Binder design against a CMP/dCMP-type deaminase domain-containing protein

Target sequence: MTDKQDLYFLGMAQYCSTASKDPSTKTGAVIVAPNGSVVGTGYNGFPQGMSDADENWNNREEKYSRVVHCEVNALIFAARAIPEGSTLYTYPFMSCDRCIVQMLQAGIKRFVAPTATKEQNERWGAAFARTREYILECGGELVEYYNH

Starting binder sequence: MHKIIFSRRGLNEENLRRYYDAQRNGYGIDDPREAVRILAEFIERNGVDTSKFSPDFQELLRRYRQ

The predicted pose of the binder on its target:
Amino acid sequence: MTDKQDLYFLGMAQYCSTASKDPSTKTGAVIVAPNGSVVGTGYNGFPQGMSDADENWNNREEKYSRVVHCEVNALIFAARAIPEGSTLYTYPFMSCDRCIVQMLQAGIKRFVAPTATKEQNERWGAAFARTREYILECGGELVEYYNH
Amino acid sequence: MHKIIFSRRGLNEENLRRYYDAQRNGYGIDDPREAVRILAEFIERNGVDTSKFSPDFQELLRRYRQ
């Protein structure tokens, strides 16, 4: 994948994230095969058919017990084996350590995300550090894009 | 737009300098000693050979260990 292609698909993941109803953190994911075809997309949200009532999104316990992460949704909605050499794009930051192990088990070895903000690293930086290590342990690649 | 590559082939001086820069600018690590410590720990865990890195970068990495 070229930088132009990576930035294009990060833009797609960003657009996917706009569909999320999470009032705190909207996330999006896109899985792309080596030939450039989109294999699956997702955003964080409750399972299909589950109520999106504001009280479920605004109650911490109800939200955490219901929400499915964007990359997990992308994997589920692909509804097929992930082609070898596929890339997972996530926005606005990389997969957490809990989700990355599932993506690695699905055979994904290339990951692309923007760098997390200072606030996001204060909250989840330890998980992001583990994500980088797990990807390397499996012989994968993570590309992080940033401005400045 | 800048990028950092985390892969076995991408663990070269150029990408590690970008990782250091990202800690200061993108990740919000204000203390340069903390940024160096994180970088040095990453290098050690991943078995990166730094012996052929530029002298100034090798000196930067030594600060964490002294």
């Amino acid at each position: 994948m070229t930088d132009k292609q990576d930035l294009y698909f990060l833009g797609m993941a960003q657009y996917c994230s706009t569909a999320s109803k999470d009032p705190s953190t909207k996330t999006g994911a896109v899985i792309v095969a080596p030939n450039g075809s989109v294999v699956g997309t997702g955003y964080n949200g409750f399972p299909q058919g589950m109520s999106d009532a504001d009280e479920n999104w605004n109650n911490r316990e109800e939200k955490y017990s219901r929400v499915v992460h964007c990359e997990v949704n992308a994997l589920i909605f692909a509804a097929r084996a992930i082609p070898e050499g596929s890339t997972l794009y996530t926005y606005p930051f990389m997969s957490c350590d809990r989700c990355i192990v599932q993506m690695l088990q699905a055979g994904i070895k290339r990951f692309v995300a923007p760098t997390a903000t200072k606030e996001q690293n204060e909250r989840w930086g330890a998980a992001f550090a583990r994500t980088r290590e797990y990807i390397l342990e499996c012989g994968g690649e993570l590309v992080e894009y940033y401005n400045h | 737009m800048h990028k950092i590559i985390f892969s076995r082939r991408g663990l070269n001086e150029e990408n590690l300098r970008r990782y250091y820069d990202a800690q200061r600018n993108g990740y919000g690590i204000d203390d340069p000693r903390e940024a160096v410590r994180i970088l040095a720990e990453f290098i050690e865990r991943n078995g990166v050979d730094t012996s052929k890195f530029s002298p100034d970068f090798q000196e930067l990495l030594r600060r964490y260990r002294q």

All structures and outcomes here are computed predictions, and none has been tested by experiment.

1. What happens to the interaction when the starting binder, our first reference, receives F to Y at position 6, Y to L at position 19 and D to R at position 21? It is predicted to loosen. In the reference, F6 on the binder's first strand lies against target R132, L142 and E144, while Y19 and D21 in its first helix only graze the target. The variant cannot be placed reliably, so the contacts do not tell us which edit is responsible. The reference stays.

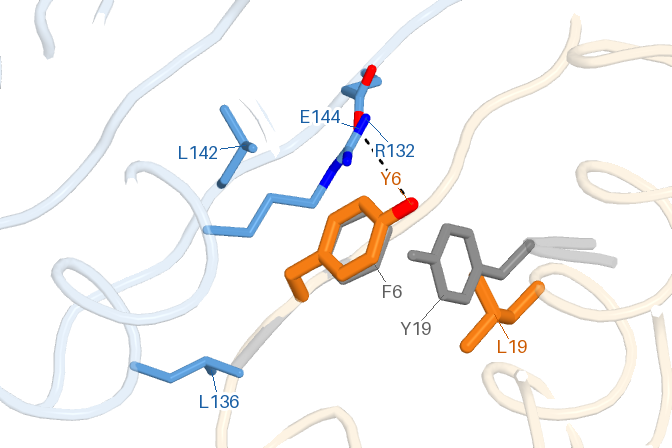
F to Y at position 6 and Y to L at position 19 near target R132, L136, L142 and E144, with old side chains gray, new ones orange and target residues blue. Here and below, any dashes link polar atoms that lie close in one sampled model; the text follows the consensus of the predictions, so the two can differ.

2. With H to K at position 2, G to S at position 26 and N to Q at position 46, would binding be weaker or stronger? Stronger, by prediction, and this variant becomes the reference. Binder K2 keeps the backbone hydrogen bond to target Y146. S26, in the first helix, turns a glancing approach into a backbone hydrogen bond with target K118, and the longer Q46, in the second helix, settles against target L136. Either new contact could help, but the edits arrive together and none can take the credit.

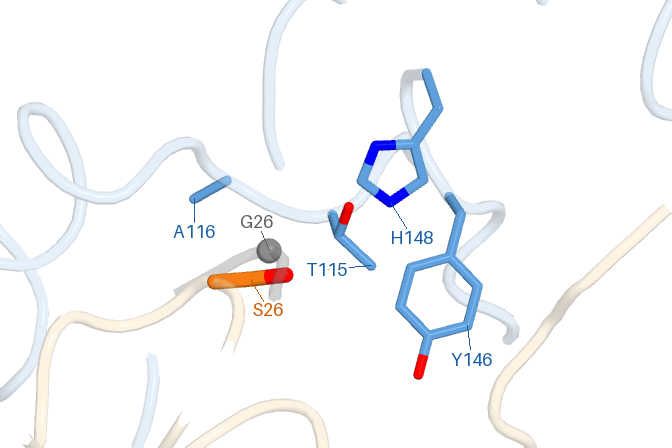
G to S at position 26, with target T115, A116, Y146 and H148.

3. Would F to V at position 6 and Y to F at position 27 be worth keeping? No, predicted binding declines sharply. Valine removes the ring that rests against target R132, L142 and E144. Phenylalanine removes the hydroxyl of binder Y27, a residue that hydrogen-bonds to target R132 and E144. Both edits subtract from the same patch, a plausible cause, though no dependable bound structure emerges to confirm it.

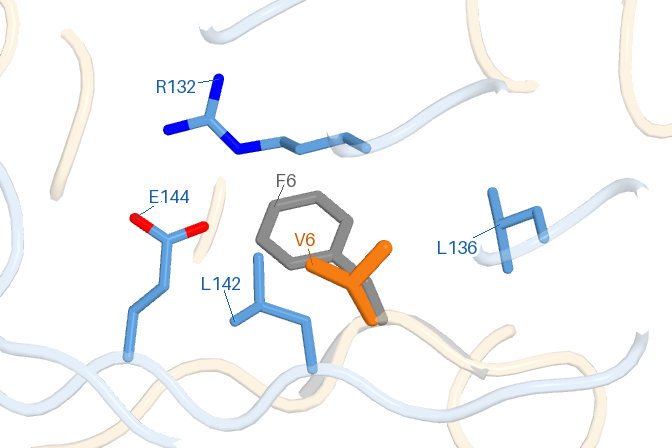
F to V at position 6, with target R132, L136, L142 and E144.

4. What does I to P at position 5 do to the interaction? It loosens it in the prediction. Binder I5 rests against target E141, whereas the proline only brushes target L142 and V143. The binder's positions 4 and 6 pair with the target's strand through backbone hydrogen bonds, and a proline between them, with its constrained backbone and missing amide hydrogen, probably distorts that arrangement.

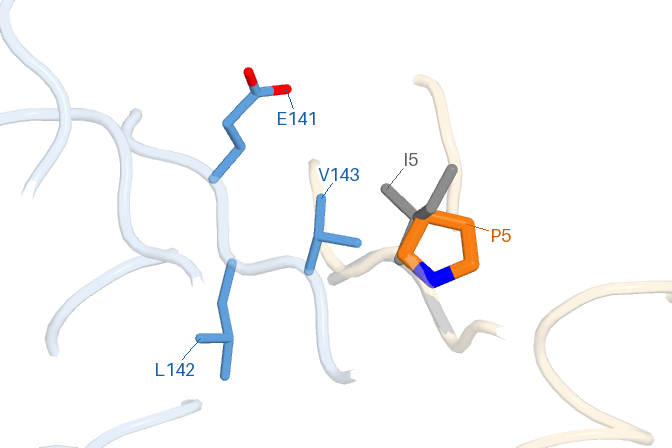
I to P at position 5, with target E141, L142 and V143.

5. Would D to H at position 30 bind more weakly than the reference, or more strongly? Probably neither; the predictions are roughly equal, and the reference stays. This binder loop residue trades a salt bridge with target K118 for a faint contact. The bridge therefore seems dispensable, as charge pairs open to water often are.

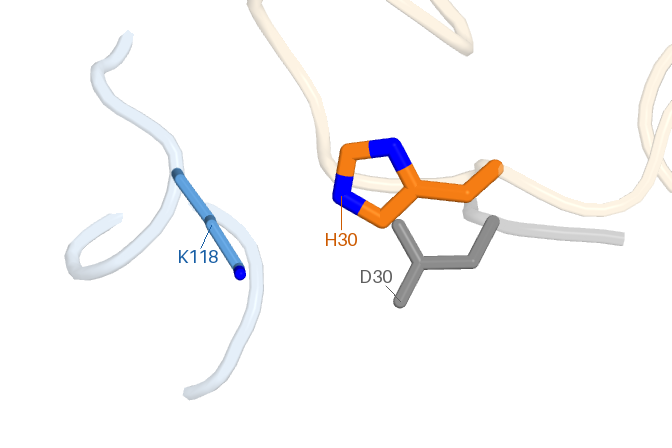
D to H at position 30, with target K118.

6. If we adopted Y to E at position 19 and Y to K at position 27, would they be worth keeping? No, modelled binding falls a long way. Both binder tyrosines lie against target R132. E19 finds no lasting partner, while K27 gives up the hydrogen bonds to target R132 and E144 and brings a positive charge close to that arginine. The binder's bonds from S26 and D30 to target K118 also vanish. Lost aromatic contact and charge repulsion may both contribute.

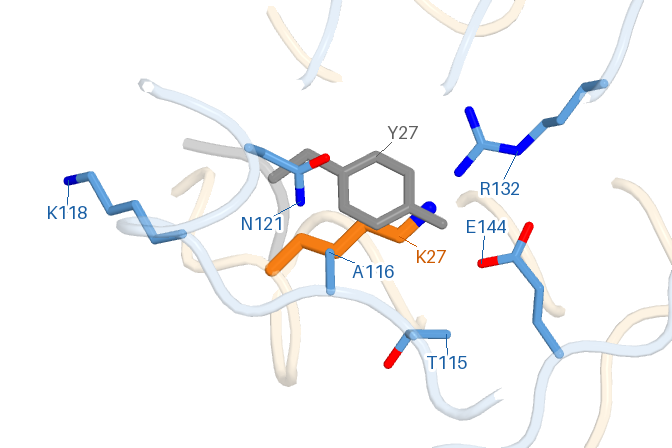
Y to K at position 27, with target T115, A116, K118, N121, R132 and E144.

7. How does the interaction respond to G to Q at position 28 and F to H at position 42? It is predicted to loosen greatly, and the binder's position becomes uncertain. Binder G28 sits in a loop, just within reach of target K118, and F42 in the second helix covers target E133 and L136. The loop may need glycine's flexibility, or the more polar histidine may suit the leucine poorly. This trial cannot separate the two.

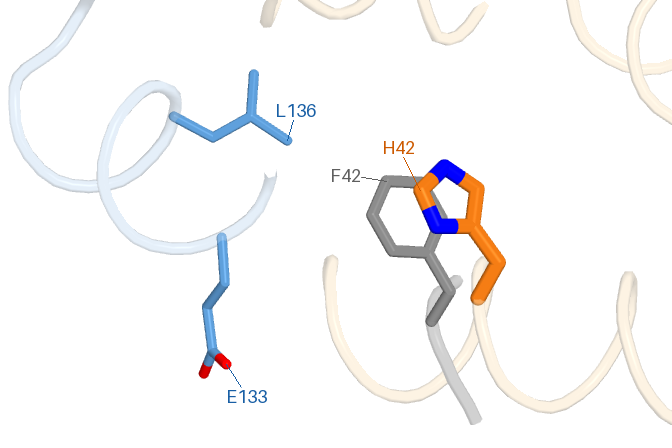
F to H at position 42, with target E133 and L136.

8. Is binding weaker or stronger with F to Y at position 6 and G to Y at position 28? Much weaker, most likely, according to the prediction. One edit adds a hydroxyl beside target R132 and E144, and the other puts a bulky ring in the loop near target K118. There is no trustworthy complex to inspect. Replacing binder G28 is common to this trial and the previous one, which casts suspicion on it without isolating it.

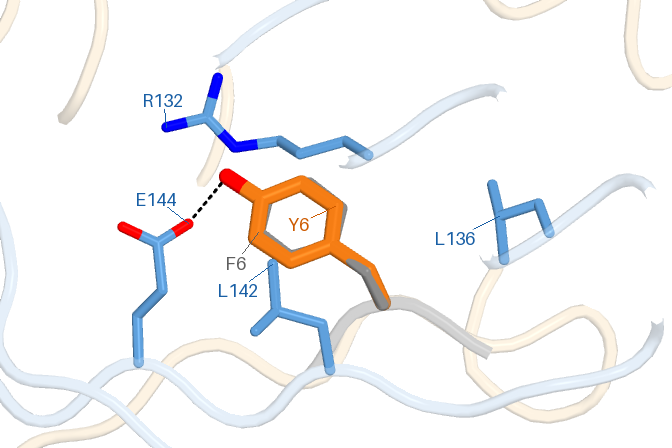
F to Y at position 6, with target R132, L136, L142 and E144.

9. Would M to L at position 1 and Y to F at position 19 be worth keeping? Yes, predicted binding improves, and both pass into the new reference. At the binder's tip, L1 retains the contact with target Y145 and also reaches target L7, a natural hydrophobic partner. F19 lies against target R132 as the tyrosine did, so that contact needs no hydroxyl. The added leucine contact may explain the gain, but neither edit is tested alone.

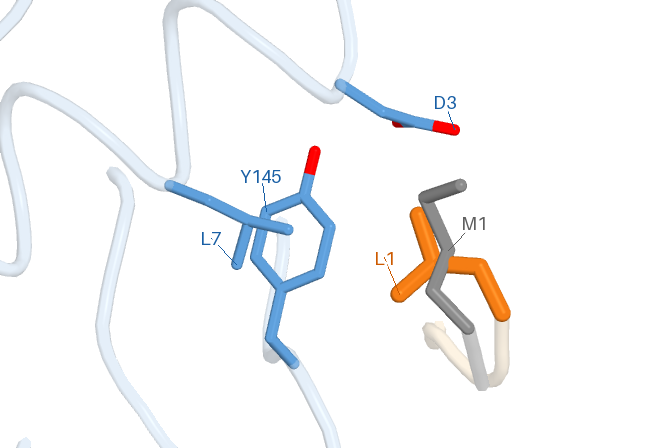
M to L at position 1, with target D3, L7 and Y145.

10. What do L to I at position 11, A to G at position 22 and D to V at position 30 do to the interaction? They loosen it severely in the prediction, leaving no reliable placement. In the reference, binder L11 skims target L136, A22 touches target Y146, and D30 pairs with target K118. Losing that salt bridge costs little in trial 5, so it is unlikely to be the whole explanation. Glycine removes the methyl group facing Y146 and tends to destabilize helices, making it one possible culprit.

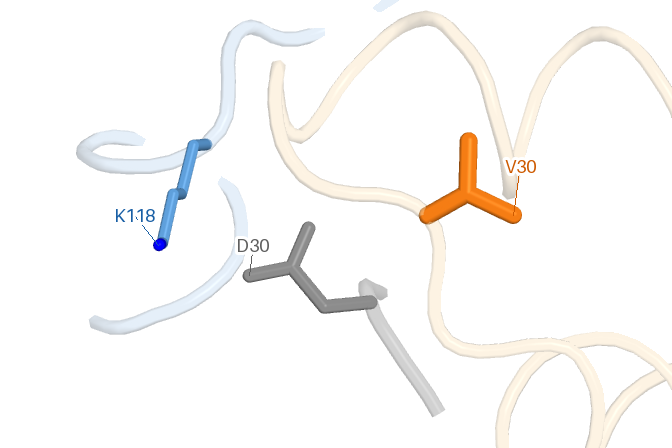
D to V at position 30, with the variant laid onto the earlier design's pose beside target K118.

11. Would K to F at position 3 bind more weakly or more strongly? Far more weakly, the prediction says. Binder K3, on the first strand, lies along target V143 and Y145 and forms a salt bridge with target D3. The variant has no well-defined bound position, but lysine's advantage is easy to imagine: its carbon chain supplies hydrophobic contact and its tip supplies charge, while phenylalanine offers only the first, in a bulkier shape.

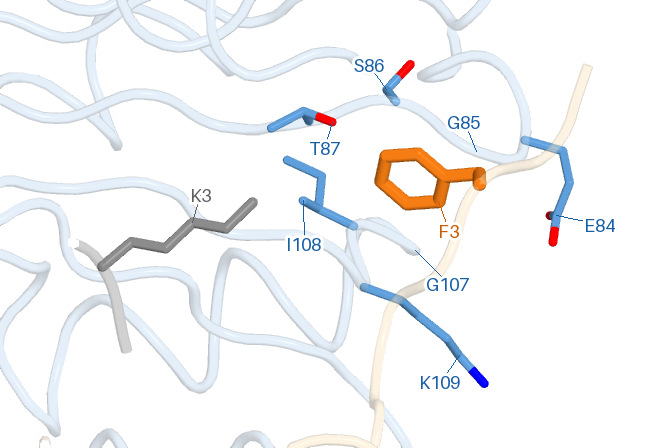
K to F at position 3, with the variant laid onto the earlier design's pose and target E84, G85, S86, T87, G107, I108 and K109 drawn.

12. Is F to T at position 19 worth adopting? No, computed binding declines steeply. The short threonine loses the contact with target R132, and although binder Y27 now leans against that arginine, it slips off target A116. Binder R18 also loses its backbone hydrogen bond to target Y146. This single edit suggests that position 19 needs a ring, which can lie flat against arginine. The setbacks with leucine and glutamate there are consistent with that reading.

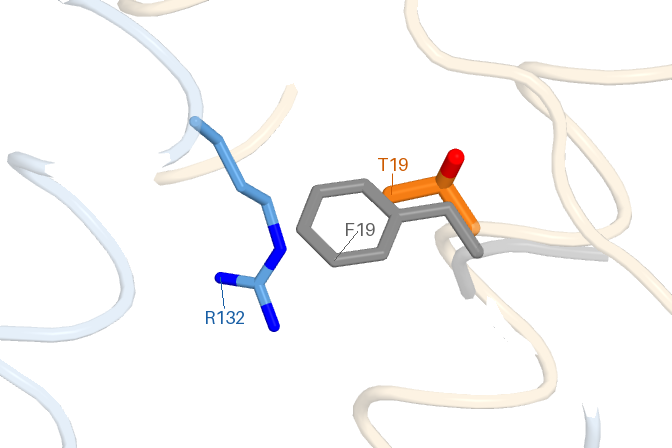
F to T at position 19, with target R132.

13. What does I to P at position 5 do to the interaction on the present reference? It is predicted to loosen it greatly. The edit removes the isoleucine that meets target E141, and this time the binder cannot be located with any certainty. Proline fares poorly on two backgrounds, supporting the inference that this stretch must remain a regular strand.

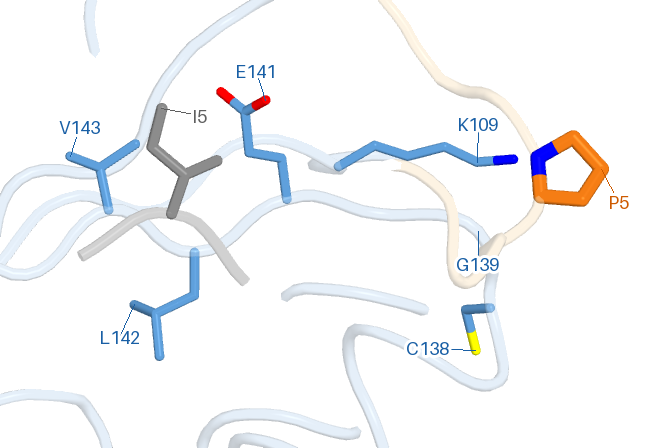
I to P at position 5, with the variant laid onto the earlier design's pose and target K109, C138, G139, E141, L142 and V143 drawn.

14. With K to H at position 2, R to D at position 45 and Q to N at position 46, is binding weaker or stronger? Much weaker, by prediction. Binder H2 adds a hydrogen bond to target H148, and N46 still touches target L136. However, D45 abandons the arginine's salt bridge with target E133, and binder R18 and S26 lose hydrogen bonds elsewhere. Reversing the charge beside a glutamate is a likely contributor, though it is not isolated.

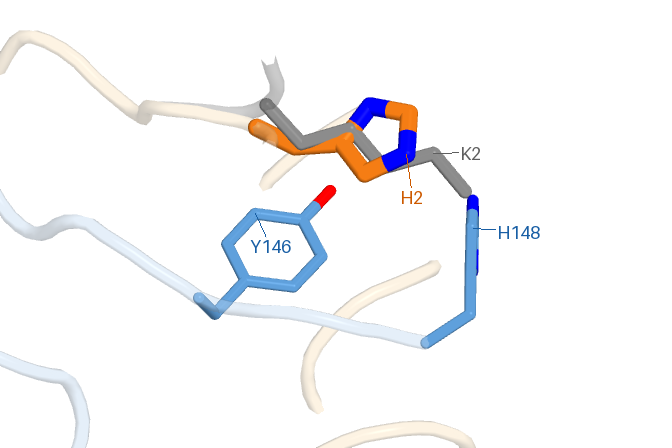
K to H at position 2, with target Y146 and H148.

15. Would D to M at position 21, Y to S at position 27 and Q to N at position 46 be worth keeping? No, predicted binding drops substantially. Binder M21 loses the aspartate's hydrogen bond to target Y146, and N46 draws back from target L136. S27 bonds to the backbone of target A116 but no longer reaches target R132 and E144. Binder R18 and S26 shed hydrogen bonds too, suggesting that the first helix sits less snugly.

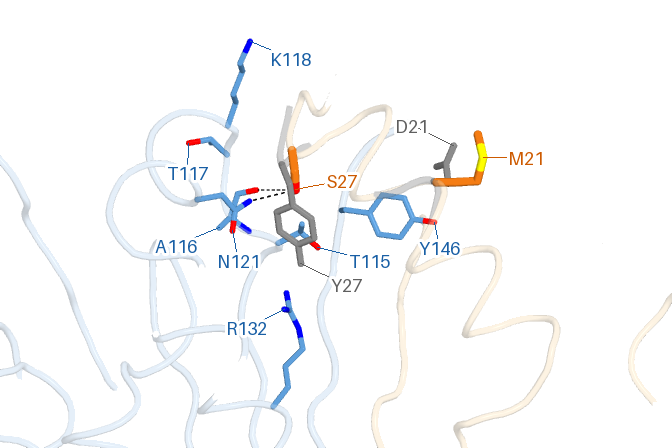
Y to S at position 27 and D to M at position 21, with target T115, A116, T117, K118, N121, R132 and Y146.

16. What does F to Y at position 6 do to the interaction by itself? It tightens it in the prediction, and the variant becomes the reference. The ring keeps its contacts, the backbone stays paired with target L142, and the new hydroxyl hydrogen-bonds to target R132 and E144. Binder R8 also gains a bond to the backbone of target E137. The hydroxyl appears to satisfy charged groups already lying beside the ring. The losses in trials 1 and 8 thus probably come from the accompanying edits, although the background differs too.

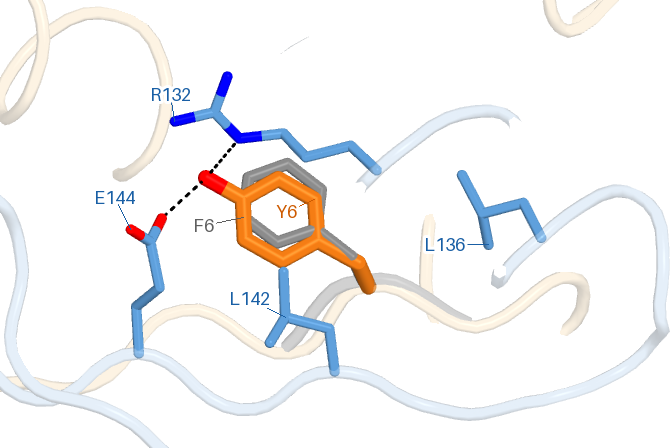
F to Y at position 6, with target R132, L136, L142 and E144.

17. Would Y to E at position 27 with R to K at position 45 bind more weakly or more strongly? Far more weakly, in the prediction, and without a credible bound structure. Lysine preserves the positive charge facing target E133. Glutamate is the more drastic change, removing a ring that rests against target T115, A116 and N121 and a hydroxyl that reaches target R132 and E144. That makes it the likelier cause.

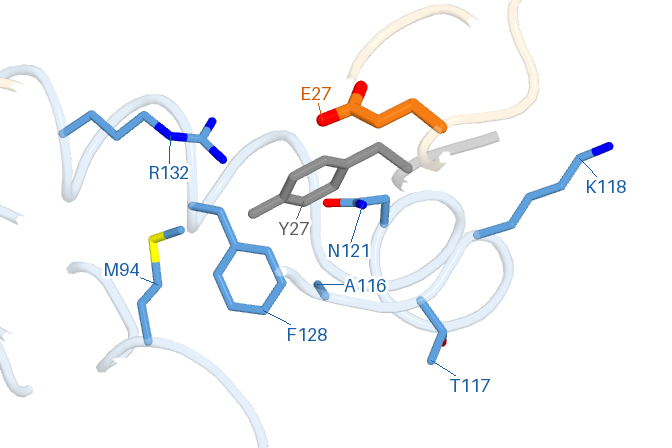
Y to E at position 27, with target M94, A116, T117, K118, N121, F128 and R132.

18. Are R to K at position 18, N to Y at position 25 and Y to E at position 27 worth adopting? No, modelled binding declines heavily. Binder K18 loses the backbone hydrogen bond to target Y146, and position 25 makes no persistent contact with either side chain. E27 bonds to target N121 but places a negative charge near target E144, and binder F19 leaves target R132. Repulsion may be compounding the loss of the ring.

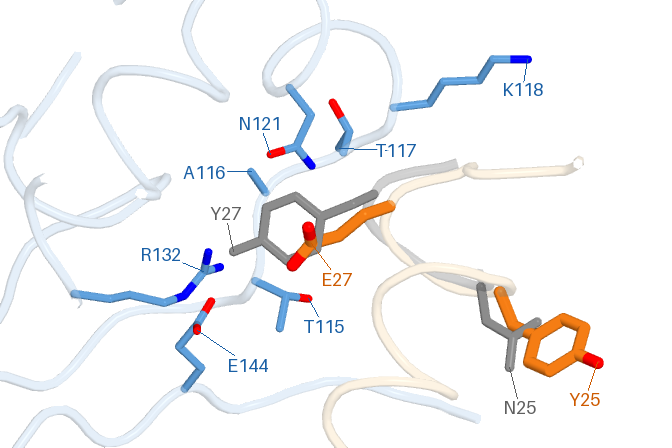
Y to E at position 27 and N to Y at position 25, with target T115, A116, T117, K118, N121, R132 and E144.

19. What do I to V at position 4, A to V at position 22 and Y to E at position 27 do to the interaction? They are predicted to loosen it greatly. Binder V4 preserves the strand pairing, and V22 adds contact with target T115. E27 forms a salt bridge with target R132, yet remains close to target E144, while binder Y6 loses its hydrogen bond to that arginine. A charge that attracts one member of this pair apparently repels the other, echoing the lysine in trial 6.

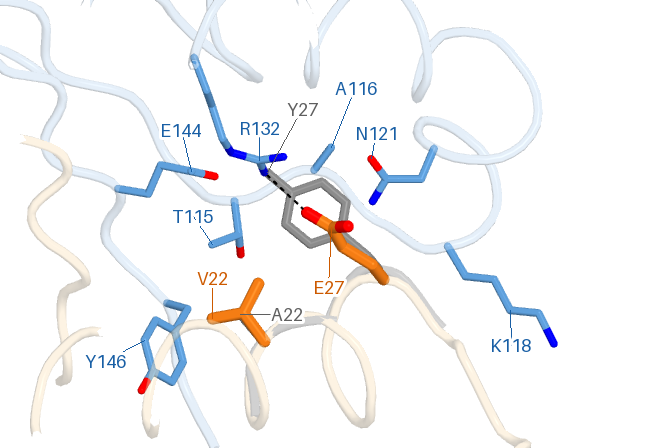
Y to E at position 27 and A to V at position 22, with target T115, A116, K118, N121, R132, E144 and Y146.

The best design overall comes from trial 16 and is predicted to bind far better than the start, with a confidently modelled interface. It carries L1, K2, Y6, F19, S26 and Q46.

Final binder sequence: LKKIIYSRRGLNEENLRRFYDAQRNSYGIDDPREAVRILAEFIERQGVDTSKFSPDFQELLRRYRQ

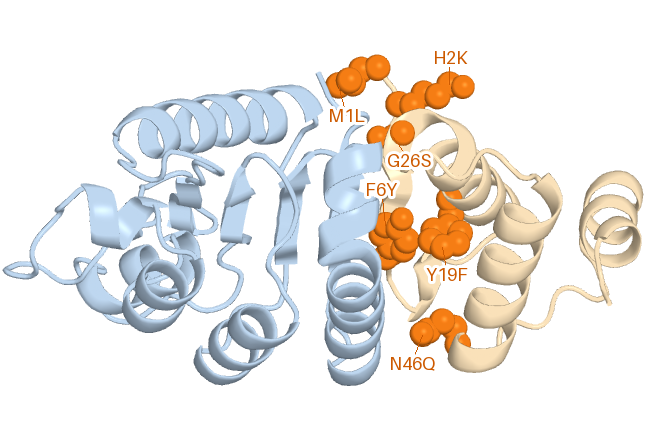
The final complex, with the target pale blue, the binder pale orange and side chains that differ from the start as orange spheres.

What, then, does this target want? The predictions favor a regular binder strand whose backbone at positions 2, 4 and 6 pairs with target Y146, E144 and L142. Along it, they favor lysine at position 3, facing target D3, and no proline at position 5. Around target R132 they favor aromatic rings: phenylalanine at position 19, and tyrosines at positions 6 and 27, whose uncharged hydroxyls can bond to both R132 and E144. Every variant replacing binder Y27 fares much worse, though each carries other edits.

With less certainty, the predictions favor leucine at binder position 1 near target L7, serine at 26 beside target T115 to K118, phenylalanine at 42 and glutamine at 46 over target L136, and a positive charge at 45 opposite target E133. Binder A22 and G28 seem best left alone, while position 30 tolerates histidine. Above all, the predictions argue against breaking the strand, shrinking the rings around target R132, or putting either charge at binder position 27.